# Mutations in a nanobody designed against a bacterial ASCH domain-containing protein

Target, an ASCH domain-containing protein from bacteria: MRVMRIRRPSYDAIMAGQKTLEVRVGYDHIKRYQGGEVIQLETSGASATLRIKAIRTYANFEEMLAVEEWQKIAPDAGDASTALRLIREIYPPEKEALGVYVFEVEPVTD

Starting nanobody, numbered sequentially along the chain: EVQLQASGGGLVQAGGSLRLSCAASRSSYILILMGWYRQAPGKQRELVASITSRGKAEYPDSVKGRFAISRDNAENTVYLQMNSLKPEDTAVYYCNTIARGSKQFWGQGTQVTVSS

Structure prediction before any mutation:
């Protein structure tokens, strides 16, 4: 089972059902994930099991946000331009150029 | 081990319908979710439909309103009714289940081909 590490606020938002979309850039290890895969989501002091419902790819964050709901990526951002700015603070242009990967995920619960 | 036996695939004209079925072997596992994923050549595998043991179904927007999933808990069988089929629905369809304890099982896949 692959492990995906995430910051605690995003972890909590996923577990609460507010966040369903996790954004990554096209590092080699990111490209190995498959739709339908069951993964371990880990943060400091907590872990959970998720399923990957789909993986969608885009050339850049702006193309991604033209299609995807920013509220499901960053539920506390307030608007799409703030969500974009926050993502670009994590991933500078050379990392964005690797390609954008959107993981549609949900917790595996009863 | 849960074995999944899928059937019902084939070739159909655009606008047509197909019904897929998938039976899970008897086991001690409690099956939380049953459903269908599909994979077209050169694309990622994606969820098409899932259903809980209580009958709650989920679909992506691409098939919502055209596909219907149902589940017979007594027979451990899941069905996918696919209506208004489009060429973009052409893929290998995989039956899937997630059991309690995060155990996951896959069927062999069945080809669905929608001609224009």
């Amino acid at each position: 089972m692959r492990v995906m590490r995430i910051r605690r606020p995003s972890y909590d938002a996923i577990m609460a059902g507010q966040k369903t979309l996790e954004v990554r850039v096209g590092y080699d290890h990111i490209k190995r994930y498959q739709g339908g895969e069951v993964i371990q989501l880990e943060t400091s002091g907590a872990s959970a099991t998720l399923r990957i419902k789909a993986i969608r790819t885009y050339a850049n964050f702006e193309e991604m946000l033209a299609v995807e709901e920013w509220q499901k990526i960053a539920p506390d951002a307030g608007d799409a331009s703030t969500a974009l700015r926050l993502i670009r603070e994590i991933y500078p242009p050379e990392k964005e150029a690797l390609g954008v990967y959107v993981f549609e995920v949900e917790p595996v619960t009863d | 081990e849960v074995q999944l036996q899928a059937s019902g695939g084939g070739l159909v004209q655009a606008g047509g319908s197909l019904r897929l079925s998938c039976a899970a072997s008897r086991s001690s596992y409690i099956l939380i979710l049953m459903g269908w994923y599909r994979q077209a050549p050169g694309k990622q595998r994606e969820l098409v439909a899932s259903i809980t043991s209580r009958g709650k179904a989920e679909y992506p927007d691409s098939v919502k309103g055209r596909f219907a999933i149902s589940r017979d808990n007594a027979e451990n069988t899941v069905y996918l009714q696919m209506n208004s089929l489009k060429p973009e629905d052409t893929a290998v369809y995989y039956c899937n289940t997630i059991a309690r304890g995060s155990k996951q099982f896959w069927g062999q896949g069945t080809q669905v081909t929608v001609s224009s």

All structures and effects on binding described here were computed, and none has been tested by experiment.

(1) The first design introduced L33→A/E58→K into the starting binder, which served as the incumbent. In CDR1, L33 had rested against target R51. In CDR2, E58 had formed salt bridges with target R51 and K53, close to the like-charged target E106. Against the incumbent, the mutations were predicted to leave a far poorer binder. No reliable pose emerged, so new contacts could not be assigned. A lysine facing two basic residues probably replaced attraction with repulsion, although the alanine may also have contributed.

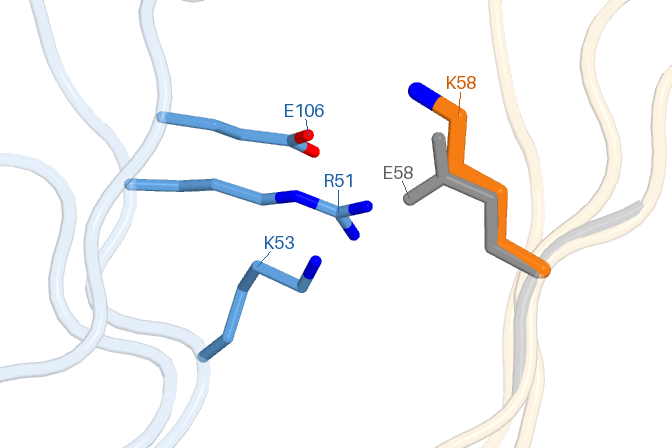
E58→K overlaid on the incumbent's pose near target R51, K53 and E106, with the old side chain gray, the new one orange and target residues blue. In every panel, a dashed line is a polar contact in that particular model; some don't hold up in repeat predictions, and the text doesn't count them.

(2) E58→G/Q104→D changed the same binder glutamate together with Q104 in CDR3, which had hydrogen-bonded to the backbone of target G36 and lain against target V38. The binder bearing these mutations was predicted to engage the target far less tightly than the incumbent, and its placement was uncertain. Glycine cannot form salt bridges, and aspartate lacks glutamine's reach and hydrogen-bond donor. Either loss could explain the result.

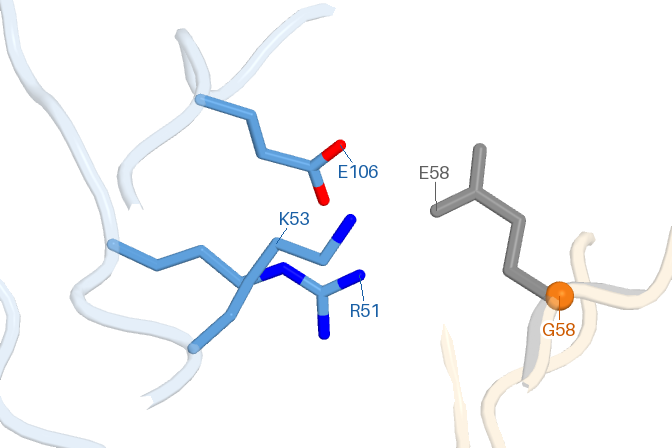
E58→G overlaid on the incumbent's pose, with target R51, K53 and E106.

(3) L33→F/R100→L replaced the binder's leucine beside target R51 and its CDR3 arginine, which had formed a salt bridge with D110, the target's last residue. In the model, this variant seemed to bind much less strongly than the incumbent and adopted no dependable pose. Leucine offered no charge to pair with D110, and the bulkier phenylalanine may have fitted poorly beside R51.

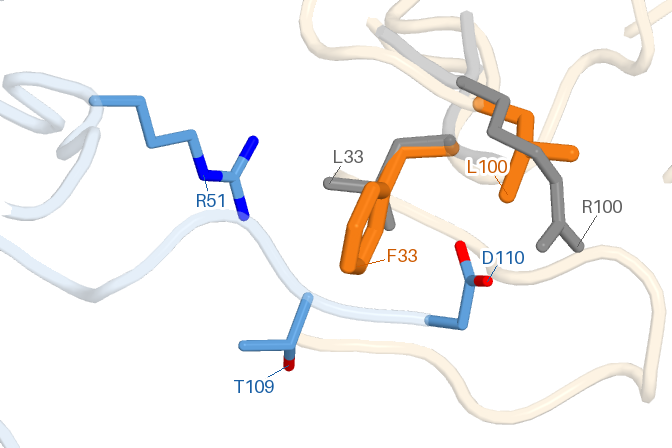
R100→L and L33→F overlaid on the incumbent's pose, with target R51, T109 and D110.

(4) R100→K/S102→R altered the binder's partner for target D110 and a CDR3 serine that had hydrogen-bonded to target T49. Given these mutations, the binder was expected to bind far worse, and the complex could not be modeled with confidence. Retaining a positive charge at position 100 was not enough in this pair. Lysine may have lacked the required geometry, or arginine may have been too long for the serine's place.

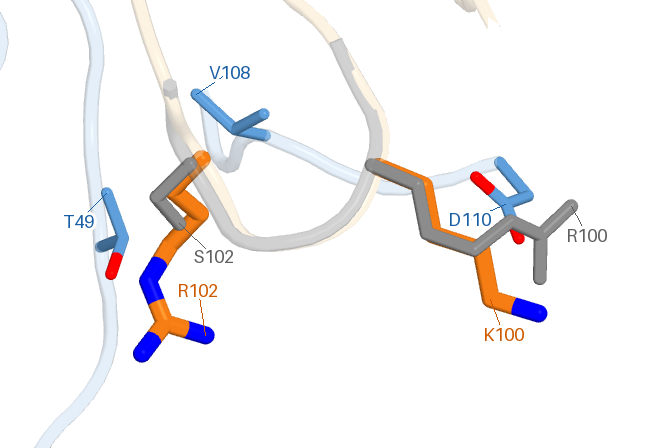
S102→R and R100→K overlaid on the incumbent's pose, with target T49, V108 and D110.

(5) S50→W/E58→Y changed two binder residues in CDR2. S50 had hydrogen-bonded to target R51, while E58 had paired with target R51 and K53. Relative to the incumbent, the mutations were predicted to yield a much poorer binder, with no trustworthy pose. Aromatic rings can stack against basic side chains, but here they apparently could not substitute for a compact hydroxyl and a negative charge.

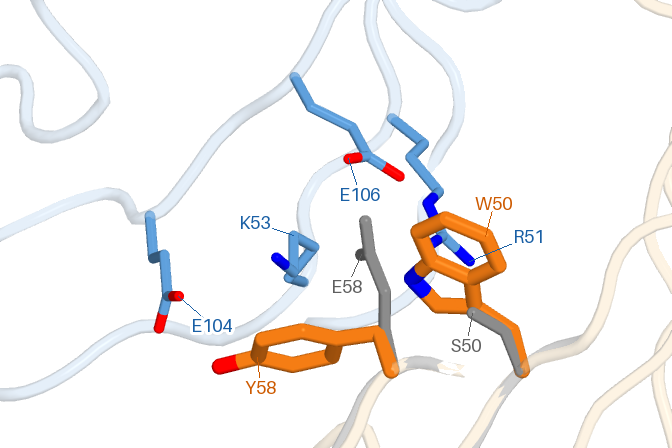
E58→Y and S50→W overlaid on the incumbent's pose, with target R51, K53, E104 and E106.

(6) I32→Y/S50→Y placed tyrosines where the binder's CDR1 isoleucine had leaned on target D110 and its serine had bonded to target R51. The resulting binder engaged the target far less tightly than the incumbent, according to the prediction, and its contacts were unresolved. Tyrosine retains a hydroxyl but holds it much farther from the backbone than serine does, probably out of position for R51. Crowding at position 32 was also possible.

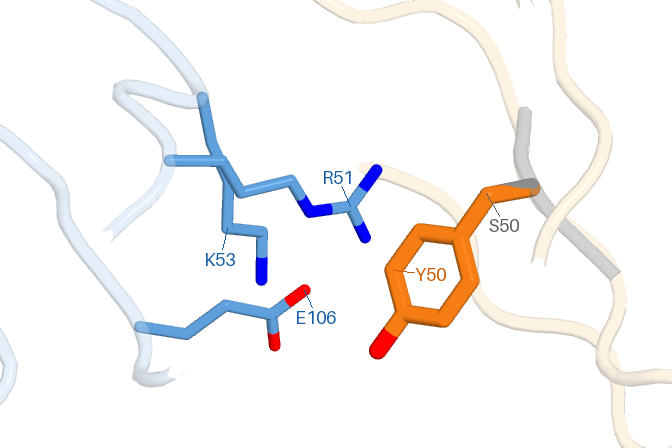
S50→Y overlaid on the incumbent's pose, with target R51, K53 and E106.

(7) I32→H/S102→M exchanged the binder residues that had touched target D110 and hydrogen-bonded to target T49, respectively. The computed binding of this variant appeared much weaker than the incumbent's, and no clear pose was obtained. Methionine could not reproduce the serine's hydrogen bond, while histidine put a polar ring in place of a branched aliphatic group. Their effects could not be separated.

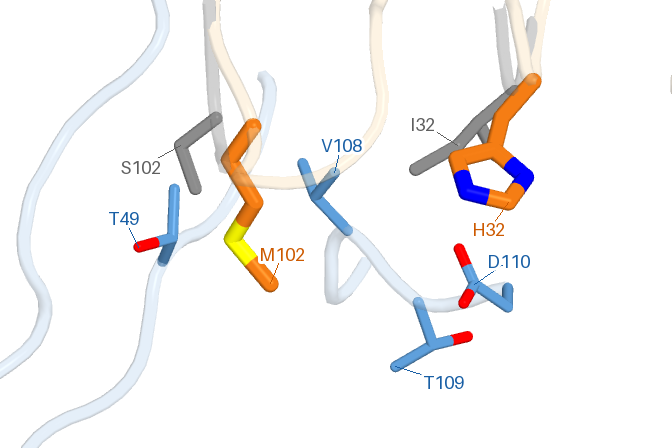
S102→M and I32→H overlaid on the incumbent's pose, with target T49, V108, T109 and D110.

(8) S50→G/I98→D removed the binder's hydroxyl beside target R51 and replaced a CDR3 isoleucine that had nestled against target V38, R51 and V108. With these mutations, the binder was predicted to bind far worse and could not be placed reliably. Although aspartate might pair with R51, a charge beside two valines would probably be costly to bury. Glycine also gave up the serine's hydrogen bond.

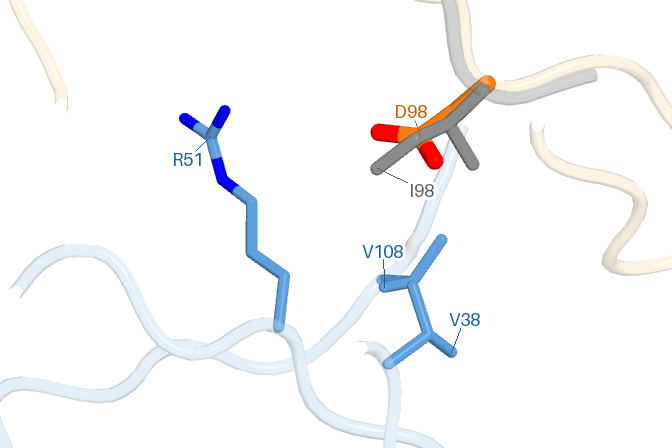
I98→D overlaid on the incumbent's pose, with target V38, R51 and V108.

(9) S102→Q/Q104→M changed the binder's CDR3 hydrogen-bond partners for target T49 and the target G36 backbone. Against the incumbent, the pair was predicted to produce a far poorer binder, and the modeled pose was unreliable. Methionine might still have covered target V38, but it lacks the amide that bonded to G36. Glutamine at position 102 may have been too long to meet T49 as serine had.

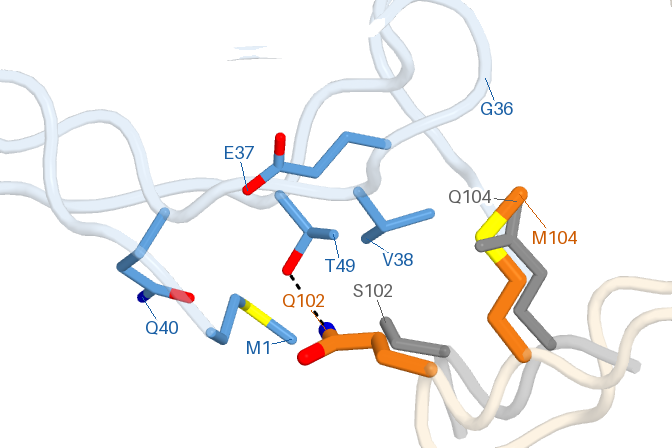
S102→Q and Q104→M, with target M1, G36, E37, V38, Q40 and T49.

(10) L33→V/R100→W shortened the binder side chain next to target R51 and replaced the arginine paired with target D110. The binder carrying both was modeled as engaging the target much less tightly than the incumbent, without a settled pose. Loss of the salt bridge was a plausible cause, as in design 3, although this design alone could not exclude an effect of the valine.

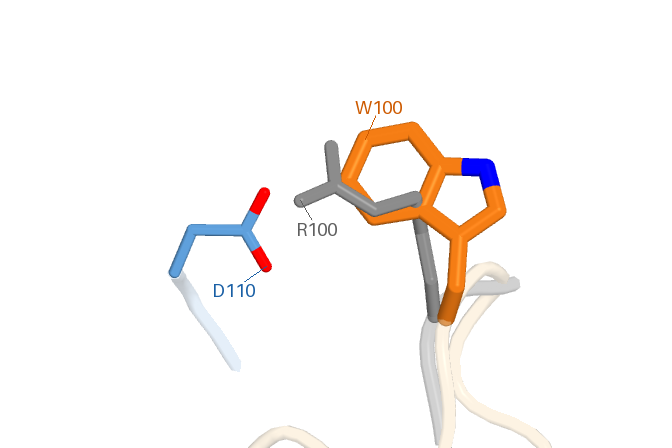
R100→W overlaid on the incumbent's pose, with target D110.

(11) I32→R/Q104→H altered the binder's contact with target D110 and the glutamine lying along target G36 and V38. The variant seemed, by computation, to bind far less strongly than the incumbent. Its placement was too uncertain to show whether the new arginine reached D110. Histidine can donate a hydrogen bond, but its shorter, stiffer side chain may have missed the G36 backbone.

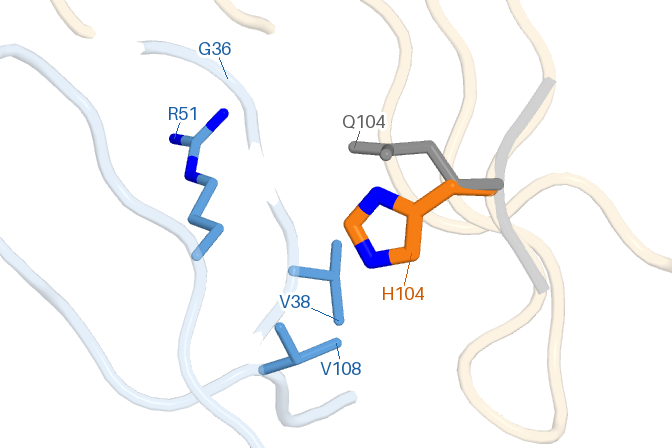
Q104→H overlaid on the incumbent's pose, with target G36, V38, R51 and V108.

(12) L33→N/I98→E put polar groups at two nonpolar binder positions. Both original residues had touched target R51, and I98 had also contacted target V38 and V108. Given this pair, the binder was expected to bind much worse, and no credible pose resulted. As with aspartate in design 8, a carboxylate probably suited the valines poorly despite the nearby arginine, though the asparagine's share was unknown.

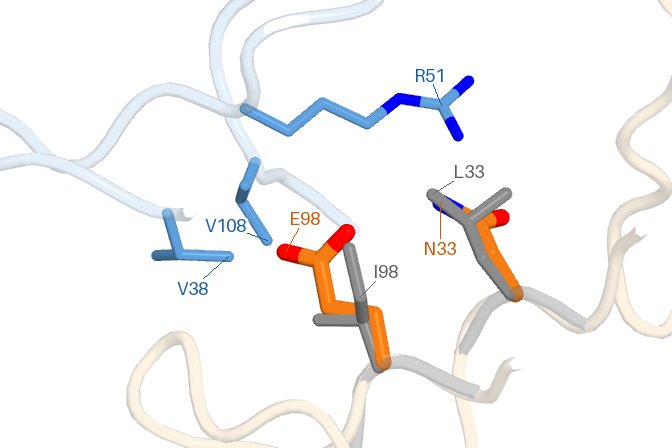
I98→E and L33→N overlaid on the incumbent's pose, with target V38, R51 and V108.

(13) I32→P/S102→T replaced the binder's isoleucine at target D110 and its serine at target T49. Compared with the incumbent, the mutations were predicted to leave a far poorer binder, whose contacts could not be established. Threonine preserved the hydroxyl, but its extra methyl group may have been awkward, and proline may have distorted CDR1. None of the designs to this point displaced the starting binder.

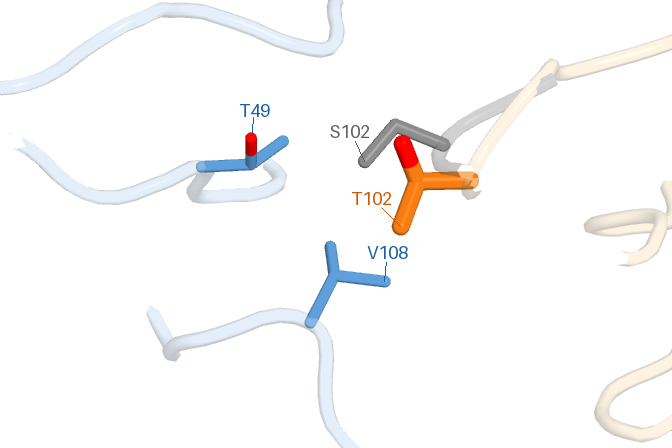
S102→T overlaid on the incumbent's pose, with target T49 and V108.

(14) A57→P/K103→G changed one binder residue in CDR2 and one in CDR3, neither of which had made lasting contact with the target. The binder bearing them was predicted to engage the target more tightly than the incumbent, and it became the new incumbent. Neither new residue made lasting contact either. Elsewhere, however, binder R45 gained a hydrogen bond to target Q34, and binder Q104 gained one to the target V38 backbone. The effect was probably indirect: proline may have stiffened the backbone beside E58, or glycine may have let Q104 settle differently.

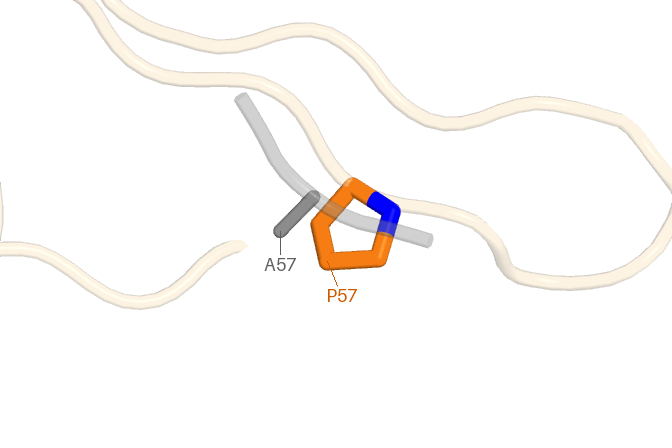
A57→P, with no target residue near enough to be drawn.

(15) S50→H/I98→L was made in the design 14 binder, where S50 bonded to target R51 and I98 lay against target V38 and V108. This variant appeared in the model to bind much less strongly than the incumbent, and its pose was doubtful. Histidine may have crowded R51, making it another unsuitable substitute for serine. Leucine kept the nonpolar character of position 98, but its different branching may have fitted the valines less well.

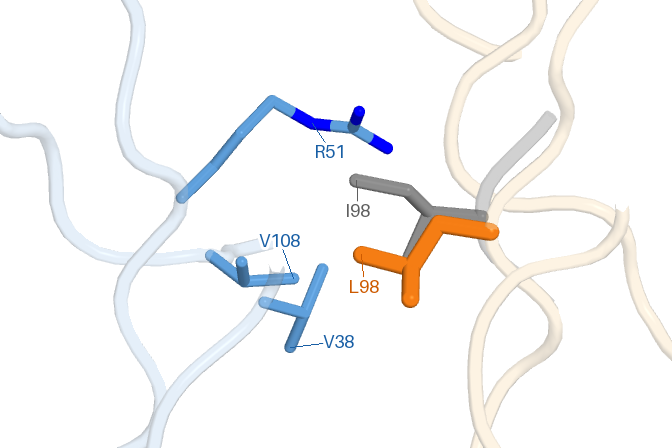
I98→L, with target V38, R51 and V108.

(16) I32→T/S102→I altered two binder residues at the margin of the incumbent's interface. I32 had only grazed target V108, T109 and D110, and S102 had no persistent contact. With these mutations, the binder was predicted to bind far worse, and no dependable complex was obtained. Such sparse contacts did not explain so large a loss. A change in loop shape was one possibility.

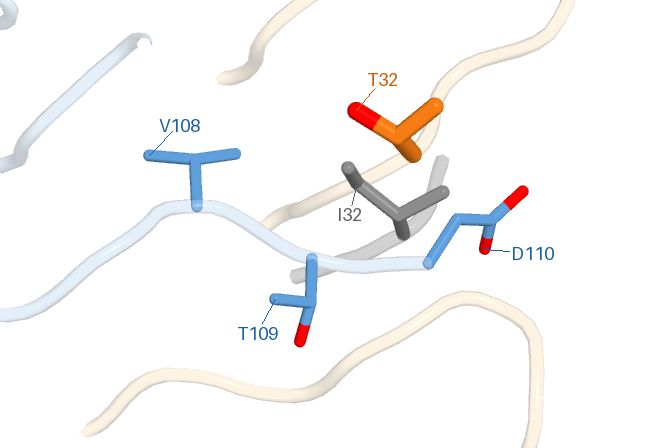
I32→T, with target V108, T109 and D110.

(17) I98→V/S102→T shortened the binder's isoleucine against target V38 and V108 and added a methyl group to the serine, which lacked a stable partner in the incumbent. Against that incumbent, the pair was predicted to give a much poorer binder, with an uncertain pose. Valine may have left a gap at the nonpolar patch. However, S102→T had also been present in design 13, so the loss could not be assigned to valine alone.

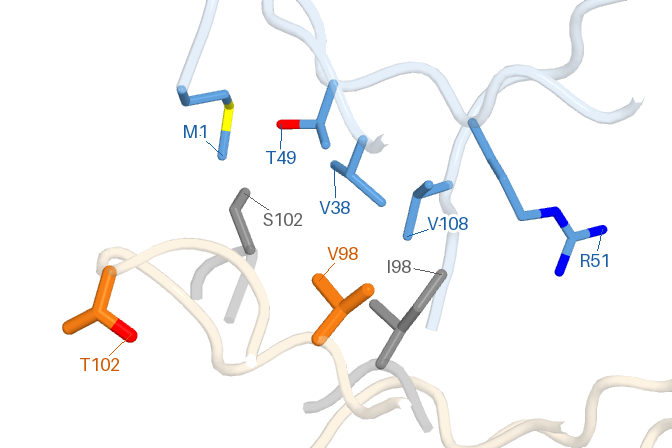
I98→V and S102→T, with target M1, V38, T49, R51 and V108.

(18) E58→G/Q104→D repeated the mutations of design 2 in the design 14 binder. Here E58 paired with target R51 and K53, while Q104 touched target V38 and bonded to the backbone at both G36 and V38. The mutated binder was predicted to engage the target far less tightly than the incumbent and could not be positioned with confidence. P57 and G103 evidently did not compensate for the presumed loss of these polar interactions.

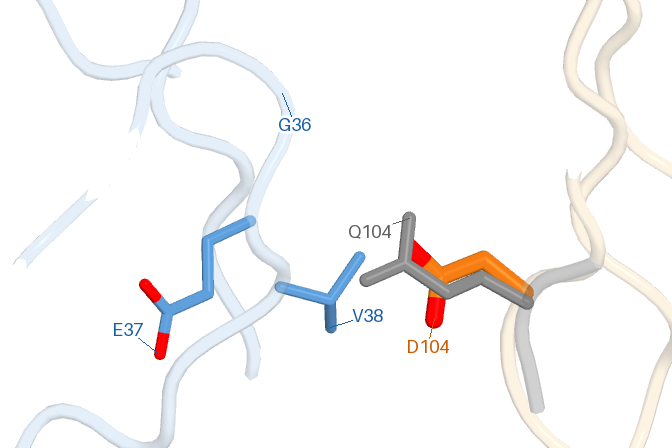
Q104→D overlaid on the incumbent's pose, with target G36, E37 and V38.

(19) L33→V/G103→K shortened the binder's leucine against target R51 and restored the original lysine at position 103, where glycine had made no lasting contact. In the model, the variant seemed to bind more strongly than the incumbent, and both mutations were kept. V33 only brushed R51, and K103 had no stable target partner, so direct contacts did not explain the gain. The hydrogen bonds acquired in design 14 persisted and therefore did not require G103. Tolerance of valine here also pointed to R100→W as the likelier problem in design 10, although that design lacked P57.

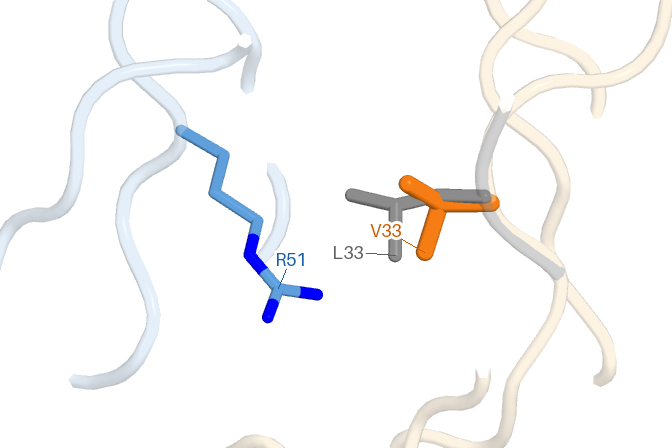
L33→V, with target R51.

Design 19 was the best overall and differed from the starting binder only by L33→V/A57→P. It had a confidently modeled interface and was predicted to bind far better than the starting design.

Final nanobody: EVQLQASGGGLVQAGGSLRLSCAASRSSYILIVMGWYRQAPGKQRELVASITSRGKPEYPDSVKGRFAISRDNAENTVYLQMNSLKPEDTAVYYCNTIARGSKQFWGQGTQVTVSS

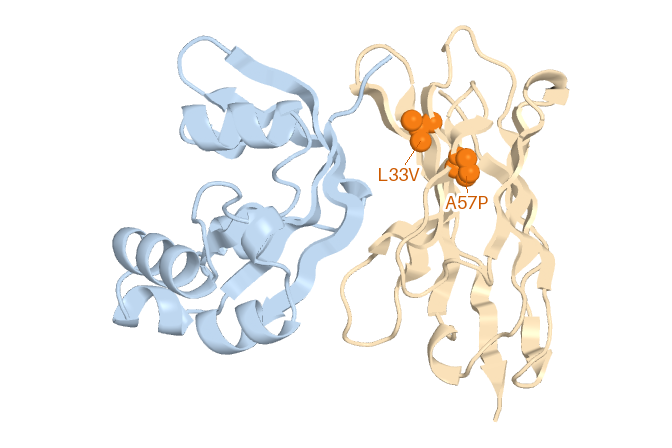
The whole final complex, with the target pale blue, the binder pale orange and side chains that differ from the start shown as orange spheres.

The predictions favored a binder that complemented the target's basic strand residues, R51 and K53, with an acidic side chain at position 58 and a small hydroxyl at position 50. In CDR3, they favored isoleucine at 98 against target V38, R51 and V108, arginine at 100 for target D110, serine at 102 for target T49, and glutamine at 104 for the target backbone at G36 and V38. Binder I32 added packing against D110. Because all mutations came in pairs, these preferences were inferred rather than isolated.

The binder's framework also carried much of the modeled interface, although it was never varied. L47 formed a backbone-to-backbone hydrogen bond with target K53, and R45 bonded to target Q34 and the G35 backbone. Y37 lay against target G35, G36 and K53, W106 against target G36, and Q44 against target I55.

The predictions argued against removing or reversing the charge at binder position 58, placing rings or glycine at 50, introducing acids at 98, or giving up the arginine at 100 or the amide at 104. Even conservative changes at 98, 100 and 102 occurred only in designs with much weaker predicted binding. What the predictions favored was keeping those contacts and adjusting the residues around them, with proline at 57 and a smaller nonpolar side chain, valine, at 33.